A single phenylalanine stood out among the mostly charged and polar residues of a helical site on the target, an OmpH family outer membrane protein from Oceanospirillales. A 66-residue minibinder directed at this site was edited in steps, each made on the best design so far, termed the incumbent. All structures and effects on binding were computed rather than measured, and reflect how a structure prediction model judged the interface.

Target sequence: MRFLNVVLLTMVASFAQAEMNIAVVDMQRAVLASDEAKVAVDKFRAEKKSEIDTITSLELELKAIQDKIAQDGEIMSEDERRKLKNSFEEKATTYKFHRQNMQKAEQQQLQALAQAMEPKMQAALKAIIDEKKFDLVVRPDMVIYNSPGTDITKLLLERLNAAK

Starting binder sequence: LAEYVIEKVEEAGDDDDALLNLLEELVVYLKDNDDDDEDEKKEVEELIEYVKEVIFVRRFRRAFSS

The two are predicted to dock like this:
Amino acid sequence: MRFLNVVLLTMVASFAQAEMNIAVVDMQRAVLASDEAKVAVDKFRAEKKSEIDTITSLELELKAIQDKIAQDGEIMSEDERRKLKNSFEEKATTYKFHRQNMQKAEQQQLQALAQAMEPKMQAALKAIIDEKKFDLVVRPDMVIYNSPGTDITKLLLERLNAAK
Amino acid sequence: LAEYVIEKVEEAGDDDDALLNLLEELVVYLKDNDDDDEDEKKEVEELIEYVKEVIFVRRFRRAFSS
Repeated sequence: MRFLNVVLLTMVASFAQAEMNIAVVDMQRAVLASDEAKVAVDKFRAEKKSEIDTITSLELELKAIQDKIAQDGEIMSEDERRKLKNSFEEKATTYKFHRQNMQKAEQQQLQALAQAMEPKMQAALKAIIDEKKFDLVVRPDMVIYNSPGTDITKLLLERLNAAK
Repeated sequence: LAEYVIEKVEEAGDDDDALLNLLEELVVYLKDNDDDDEDEKKEVEELIEYVKEVIFVRRFRRAFSS
């Protein structure tokens, strides 16, 4: 009798272990938060410092003109207002050119970073899957709801940083 | 002044207009006080570079999410 009861308890515990193991991972967020990405962004910013400073200067000049018009617009002569508007339009055109070029360079840098990190990311994710025995791993955009414990994005980030 | 800048950066979050307002404040402050204290001038210049970095990094992160 006691021996049969021990065997029954063991069998019930064994059946309670049969669950599907699902993870959610944001691979883009893990890559962007990684140490390698921080180094790449810092390097890119340093290489583009002259262009960034030009863009920033134009933004400040454009804002100064907008603020001047907002503060003094009702008391300005038509001639002064026209001169500020023309200056704004010229600077805005130059700003748009530089901003568009910077946006292209930013997109190229992000694409290069993602390609460079893909082998490490795939290896780290495979190791996590094998270690944790995940049956399914999904992207966040495929998920309506997940509990916080299913999100392995921080774990992936930790493994990416440790591998280097 | 550094404490003020840090608070304004935290308040701004991803608001580019707020960060540009802060940057303009610092540039005006530097211009108005450019002949006084070299240590203070250097501190303001460092804060200007810090705010520029914040603007760039936040824009860069938004580009990745788009």

In the starting model, binder helix 3 presented three phenylalanines. F56 lay against target F44, R45 and I52; F60 against target V41, F44, E106, Q109 and L110; and F64 against target Q28, L32 and L110. On the same helix, E49, K52, E53 and R59 formed salt bridges with target K49, D53, R45 and E59, respectively. From binder helix 2, L20, N21 and L23 met target E59, K63 and L60, respectively, while E24 lay near the similarly charged target D67.

Step 1 made the edit R59A in binder helix 3, and the predicted binding outlook was strongly negative. The arginine had paired with target E59 while lying near the positive charge of target R99. With alanine, which offers neither charge nor reach, the binder could not be placed with confidence. This suggested that the salt bridge outweighed any repulsion from R99. The starting design remained the incumbent.

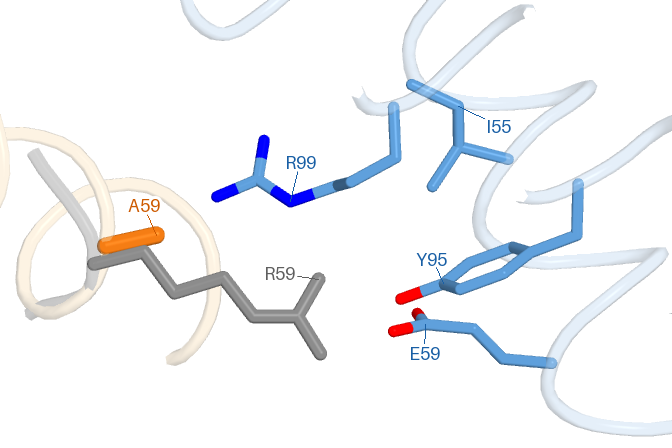
Binder edit R59A laid onto the earlier pose, with the old side chain in gray, the new one in orange and target I55, E59, Y95 and R99 in blue. Only one of the repeated predictions is pictured each time, with dashes for its possible hydrogen bonds; the text follows the consensus of the predictions, so the two can differ.

Step 2 assessed the R59E variant; the computed verdict was highly detrimental. In principle, a glutamate could pair with target R99, but it would also face target E59 with a matching charge. No reliable pose emerged, again consistent with E59 being the more important partner, and the edit was discarded.

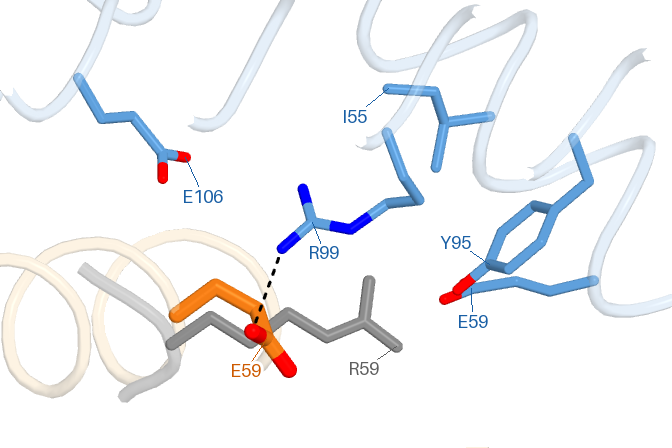
Binder edit R59E, with target I55, E59, Y95, R99 and E106.

For A63Q, at step 3, the predicted outcome was a gain of affinity. The alanine, near the end of binder helix 3, had only grazed target E106 and L110. The longer glutamine rested against target Q103 and hydrogen bonded to its backbone. This added anchor probably explained the gain, which came even though binder F60 lost its packing against target F44. The variant became the incumbent.

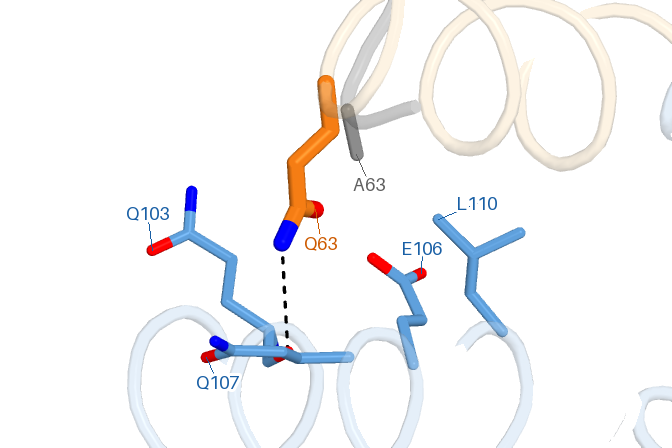
Binder edit A63Q, with target Q103, E106, Q107 and L110.

Step 4 introduced V44I in binder helix 3, with a modelled binding outlook that was likely neutral. Neither valine nor the slightly larger isoleucine kept a consistent contact with the target, so the extra carbon apparently had nothing to add at the interface. Valine was retained.

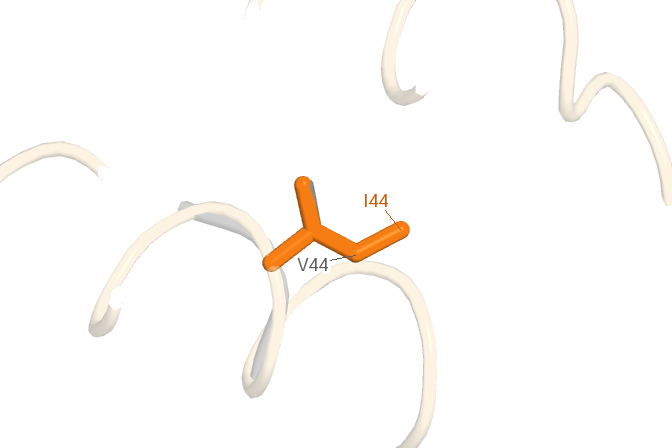
Binder edit V44I, with no target residue close enough to be drawn.

Step 5 evaluated R59E on the incumbent that now carried Q63; the predicted verdict was severely detrimental. The salt bridge to target E59 was again removed, and the complex could not be modelled confidently. The hydrogen bond gained one helical turn away evidently did not compensate for the charge reversal, and R59 stayed.

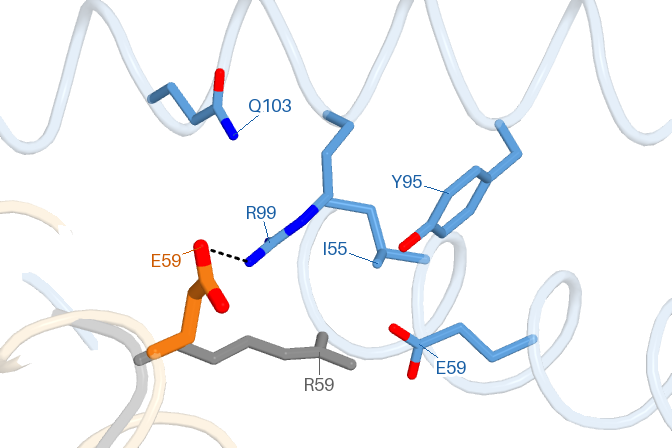
Binder edit R59E, with target I55, E59, Y95, R99 and Q103.

Step 6 combined L20A, E24M, F56E and F64V, and the predicted outcome was a large loss of affinity. In the incumbent, binder L20 lay against target E59, E24 formed a salt bridge with target K63, and F56 covered target F44, R45 and I52. Binder F64 touched target E106, Q107 and L110, with a backbone hydrogen bond to Q28. The variant had no dependable pose and was dropped. Placing a carboxylate against nonpolar F44 and I52 was a plausible cost, but the four effects could not be separated.

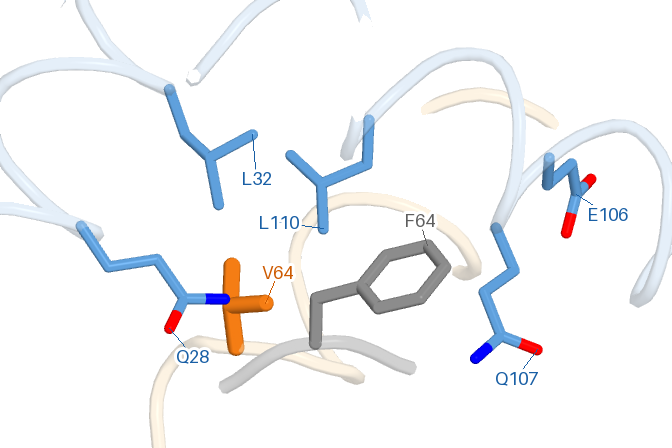
Binder edit F64V laid onto the earlier pose, with target Q28, L32, E106, Q107 and L110.

At step 7, Y4F, K52R, F60L and Q63S together gave a strongly negative predicted outlook for binding. Binder Y4, in helix 1, had made no lasting target contact. Binder K52 had bridged to target D53 and leaned on T56, F60 had covered target V41, E106 and L110, and Q63 had bonded to the target backbone at Q103. Leucine offers less surface than phenylalanine, and serine less reach than glutamine, but the uncertain pose left these explanations untested. None of the edits was kept.

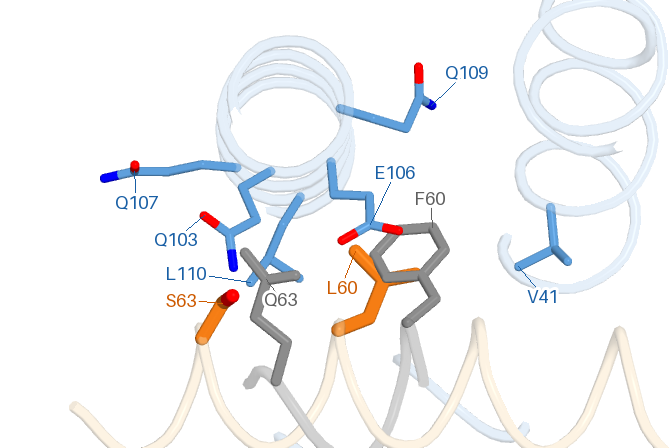
Binder edits F60L and Q63S, with target V41, Q103, E106, Q107, Q109 and L110.

Step 8 examined K52R alone; the computed verdict was highly detrimental. Although the positive charge was conserved, the binder no longer took up a well-defined position. The broad, flat guanidinium group may have fitted poorly where lysine ran past target T56 to reach D53. This edit could by itself have accounted for the result of step 7, and lysine was retained.

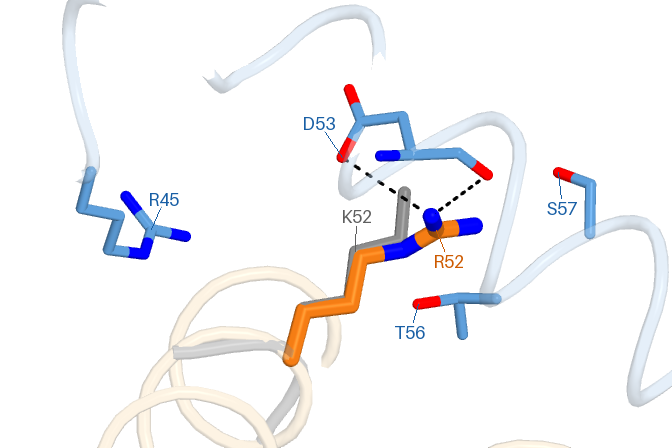
Binder edit K52R, with target R45, D53, T56 and S57.

For E49D, F56Y, V57A and F64V, made together in helix 3 at step 9, the prediction was a large loss of affinity. Binder E49 had paired with target K49, V57 had brushed target V41, and the two phenylalanines had covered the patches around target F44 and L110. The edits shrank three side chains and added a hydroxyl to the ring at position 56. With no trustworthy pose, the loss could not be traced to any one of them, and the incumbent stood.

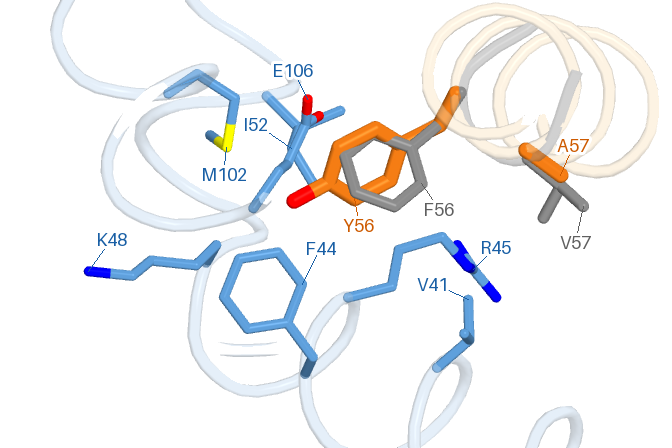
Binder edits F56Y and V57A laid onto the earlier pose, with target V41, F44, R45, K48, I52, M102 and E106.

Step 10 applied L20F, E49V, E53Q and F56Y, and the modelled binding outlook was sharply negative. The two binder glutamates had formed salt bridges with target K49 and R45, which neutral valine and glutamine cannot make. The other edits enlarged side chains that lay against target E59 and the F44 patch. Lost charge pairing or crowding may have contributed, but the binder's placement was too uncertain to tell. The set was rejected.

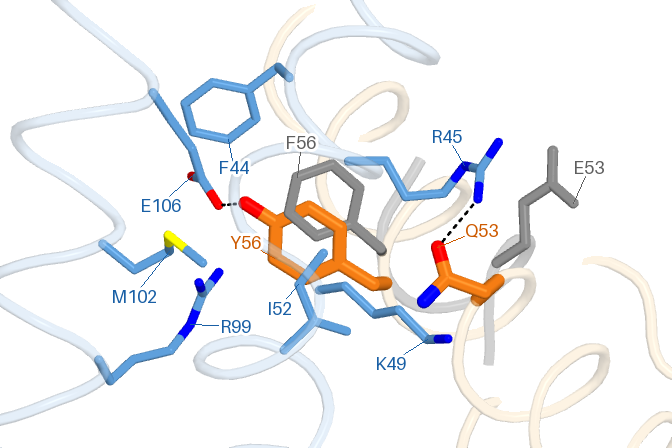
Binder edits F56Y and E53Q, with target F44, R45, K49, I52, R99, M102 and E106.

Step 11 assessed a variant bearing N21Y, E24D, K52R and F56S; the predicted verdict was severely detrimental. Binder N21 and E24 had both held target K63, through a hydrogen bond and a salt bridge, respectively. Serine at position 56 would cover little of target F44 and I52, and K52R had already fared badly alone. No convincing pose was obtained, so little could be inferred about the helix 2 edits. The incumbent was unchanged.

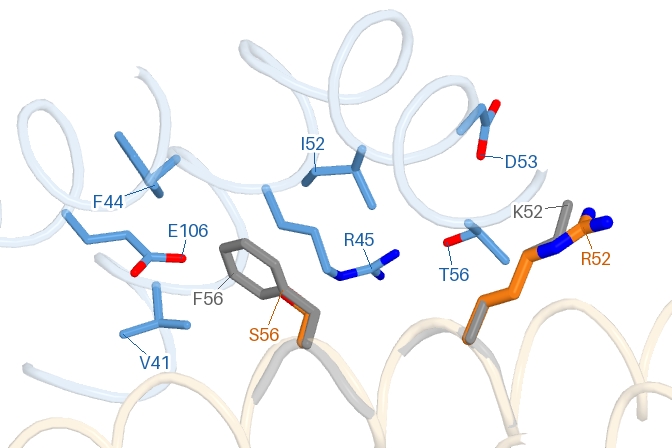
Binder edits F56S and K52R laid onto the earlier pose, with target V41, F44, R45, I52, D53, T56 and E106.

Step 12 brought together N21D, E49R, F56W and F64M, with a loss of affinity as the predicted outcome. Binder D21 formed a salt bridge with target K63, where asparagine had made a hydrogen bond. W56 kept the phenylalanine's partners, extended to target V41 and E106, and hydrogen bonded to the latter. M64 preserved the backbone bond to target Q28 and the contact with L110, trading E106 and Q107 for L32. Binder R49, however, lost the bridge to target K49 and found no steady replacement. That loss may have outweighed the new contacts, although no edit was isolated. The variant was set aside.

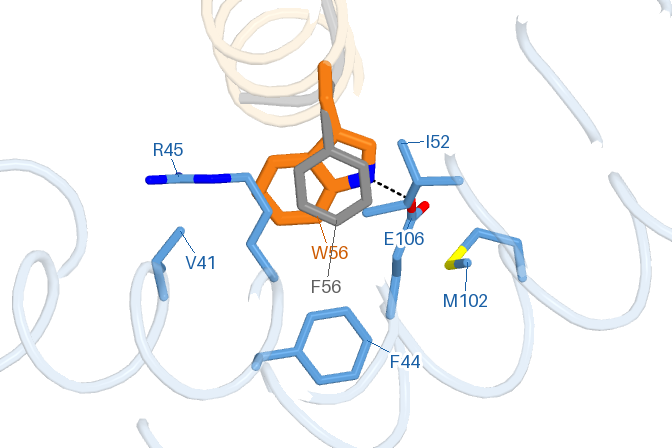
Binder edit F56W, with target V41, F44, R45, I52, M102 and E106.

At step 13, the computed binding outlook for L20N, R59S, R61N and Q63A was strongly negative. Binder L20 and R59 had both engaged target E59, Q63 had bonded to target Q103, and R61 had only skimmed target L32 and A33. The variant could not be positioned reliably and was not kept. The result agreed with the earlier single edits, which had favored arginine at binder position 59 and glutamine at 63.

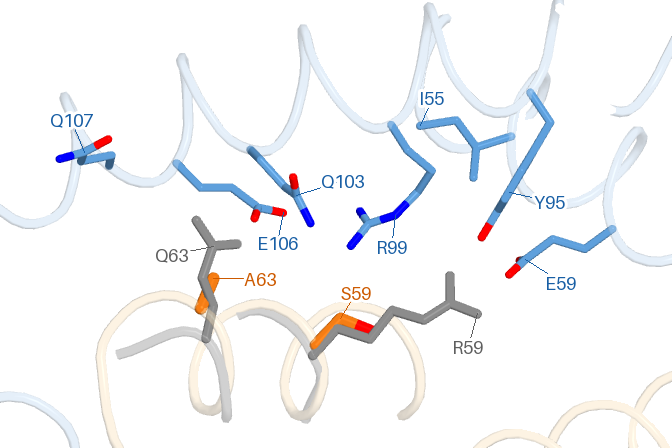
Binder edits Q63A and R59S laid onto the earlier pose, with target I55, E59, Y95, R99, Q103, E106 and Q107.

Step 14 evaluated F64L; the computed verdict was detrimental. Leucine lay against target L32 and L110 but lacked the phenylalanine's contacts with E106 and Q107, and the backbone hydrogen bond to target Q28 disappeared. Elsewhere, binder K52 came near the positive charge of target K49. These changes suggested a less favorable seating of helix 3, and the edit was not adopted.

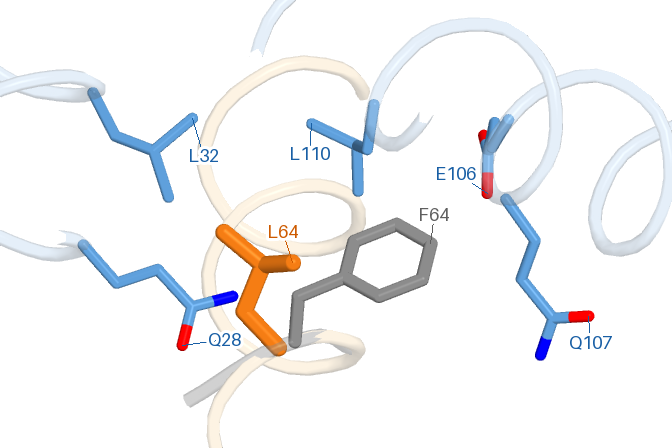
Binder edit F64L, with target Q28, L32, E106, Q107 and L110.

For R59T with R61E, at step 15, the predicted outcome was a large loss of affinity. Threonine could not reproduce the salt bridge to target E59, while glutamate reversed a charge that had only lightly met target L32 and A33. The pose was unresolved and both edits were dropped. Given steps 1, 2 and 5, removal of binder R59 was the likelier cause.

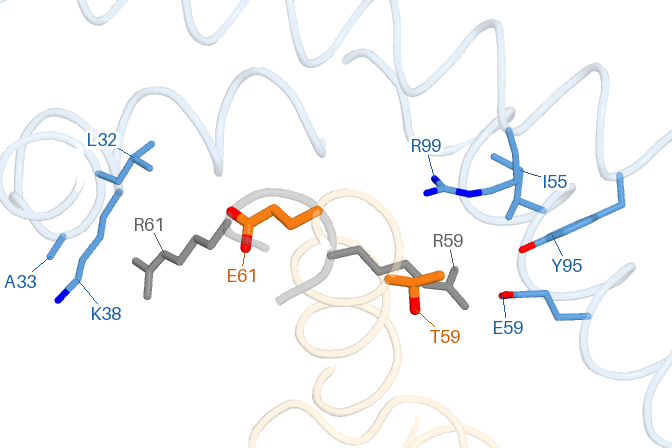
Binder edits R59T and R61E laid onto the earlier pose, with target L32, A33, K38, I55, E59, Y95 and R99.

Step 16 paired E24Q with F64A, and the predicted binding outlook was strongly positive. Binder Q24 still lay against target K63, giving up the salt bridge but also removing a negative charge from beside target D67. Binder A64 contacted target L32 and L110, as leucine had, yet preserved the backbone hydrogen bond to Q28. Relief of repulsion, easier seating of the helix end, or both could have produced the gain, since neither edit was tested alone. The ring's contacts with target E106 and Q107 appeared dispensable in this setting. The variant became the incumbent.

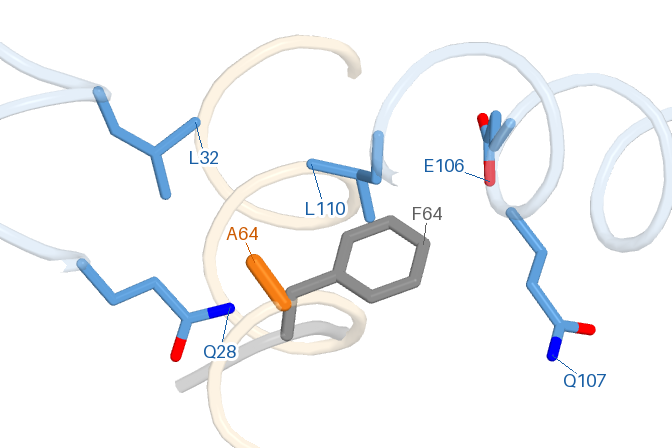
Binder edit F64A, with target Q28, L32, E106, Q107 and L110.

Step 17 examined N33A, V51T, V57D and R61M together; the computed verdict was beneficial. Binder positions 33, in a loop, and 51, in helix 3, made no consistent target contact before or after, and M61 only grazed target L32. V57 had no steady partner in the incumbent, whereas D57 formed a salt bridge with target R45, albeit near the negative target D42. Binder E53 kept its own bridge to R45 and was no longer close to D42. The second acid on R45 offered a plausible, though unisolated, explanation. All four edits were carried forward.

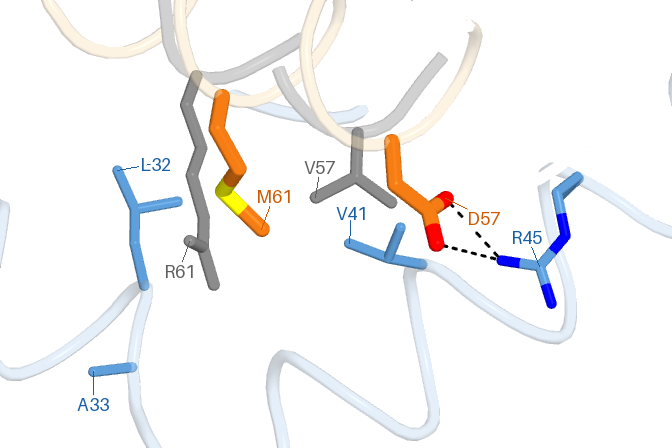
Binder edits V57D and R61M, with target L32, A33, V41 and R45.

Step 18 made Y29R and D32A in binder helix 2, and essentially no change in affinity was predicted. Neither position engaged the target steadily in either design. The binder became less negative overall, apparently too far from a partner to matter, and the incumbent was retained.

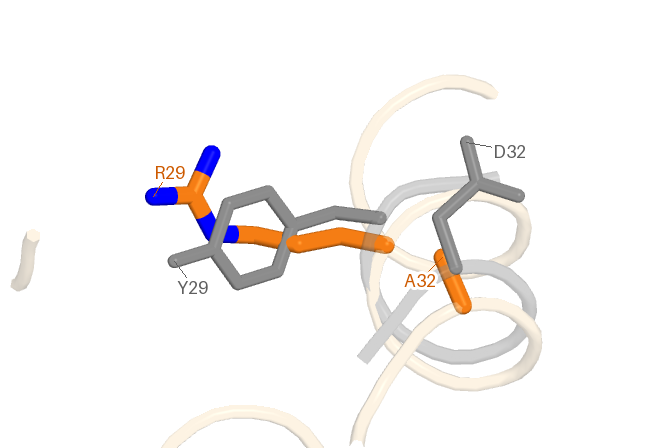
Binder edits Y29R and D32A, with no target residue close enough to be drawn.

At step 19, Q24R, E49W, F60K and S65L gave a sharply negative modelled outlook for binding. In the incumbent, binder Q24 lay against target K63 and hydrogen bonded to D67, E49 paired with target K49, and S65 brushed target Q28. Binder F60 contacted target V41, F44, E106, Q109 and L110. The edits removed a salt bridge and put positive charges beside K63 and into a partly nonpolar patch. Any of these could have been costly, but no reliable pose was available to distinguish them, and the set was discarded.

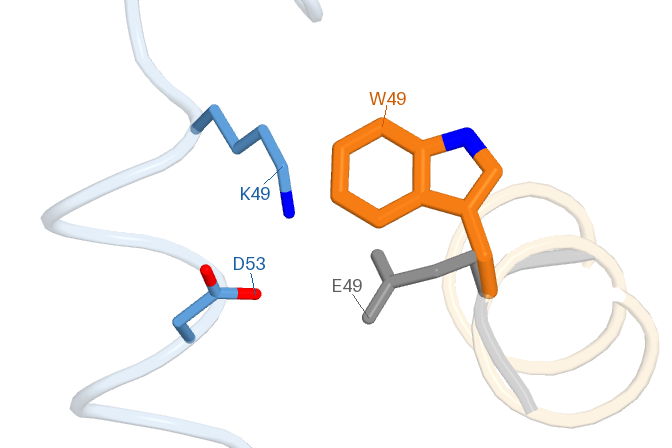
Binder edit E49W laid onto the earlier pose, with target K49 and D53.

The best design overall was that of step 17, which carried E24Q, N33A, V51T, V57D, R61M, A63Q and F64A. Its interface was modelled with confidence, and it was predicted to bind far better than the starting design.

Final binder sequence: LAEYVIEKVEEAGDDDDALLNLLQELVVYLKDADDDDEDEKKEVEELIEYTKEVIFDRRFMRQASS

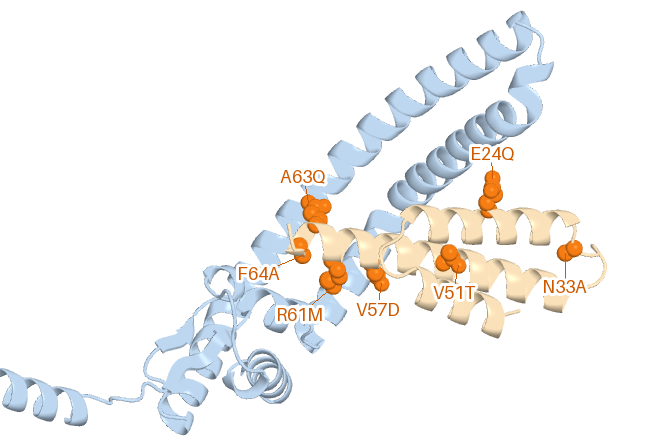
The whole final complex, with the target in pale blue, the binder in pale orange and the side chains that differ from the start as orange spheres.

Taken together, the predictions favored a binder whose helix 3 set F56 and F60 against target V41, F44, I52 and L110, although neither phenylalanine was edited alone. Matched charges surrounded this core. The clearest preferences were for arginine at binder position 59, facing target E59, and lysine at 52, facing target D53. Acids at 49, 53 and 57 complemented target K49 and R45. Near the helix end, the predictions favored glutamine at 63 to reach the target backbone at Q103. They also favored a small alanine at 64, with its backbone bond to target Q28 intact, in combination with a neutral glutamine at 24 on helix 2, between target K63 and D67. They argued against replacing binder R59, exchanging K52 even for arginine, or using leucine at 64, and disfavored every combination that altered E49, F56 or F60.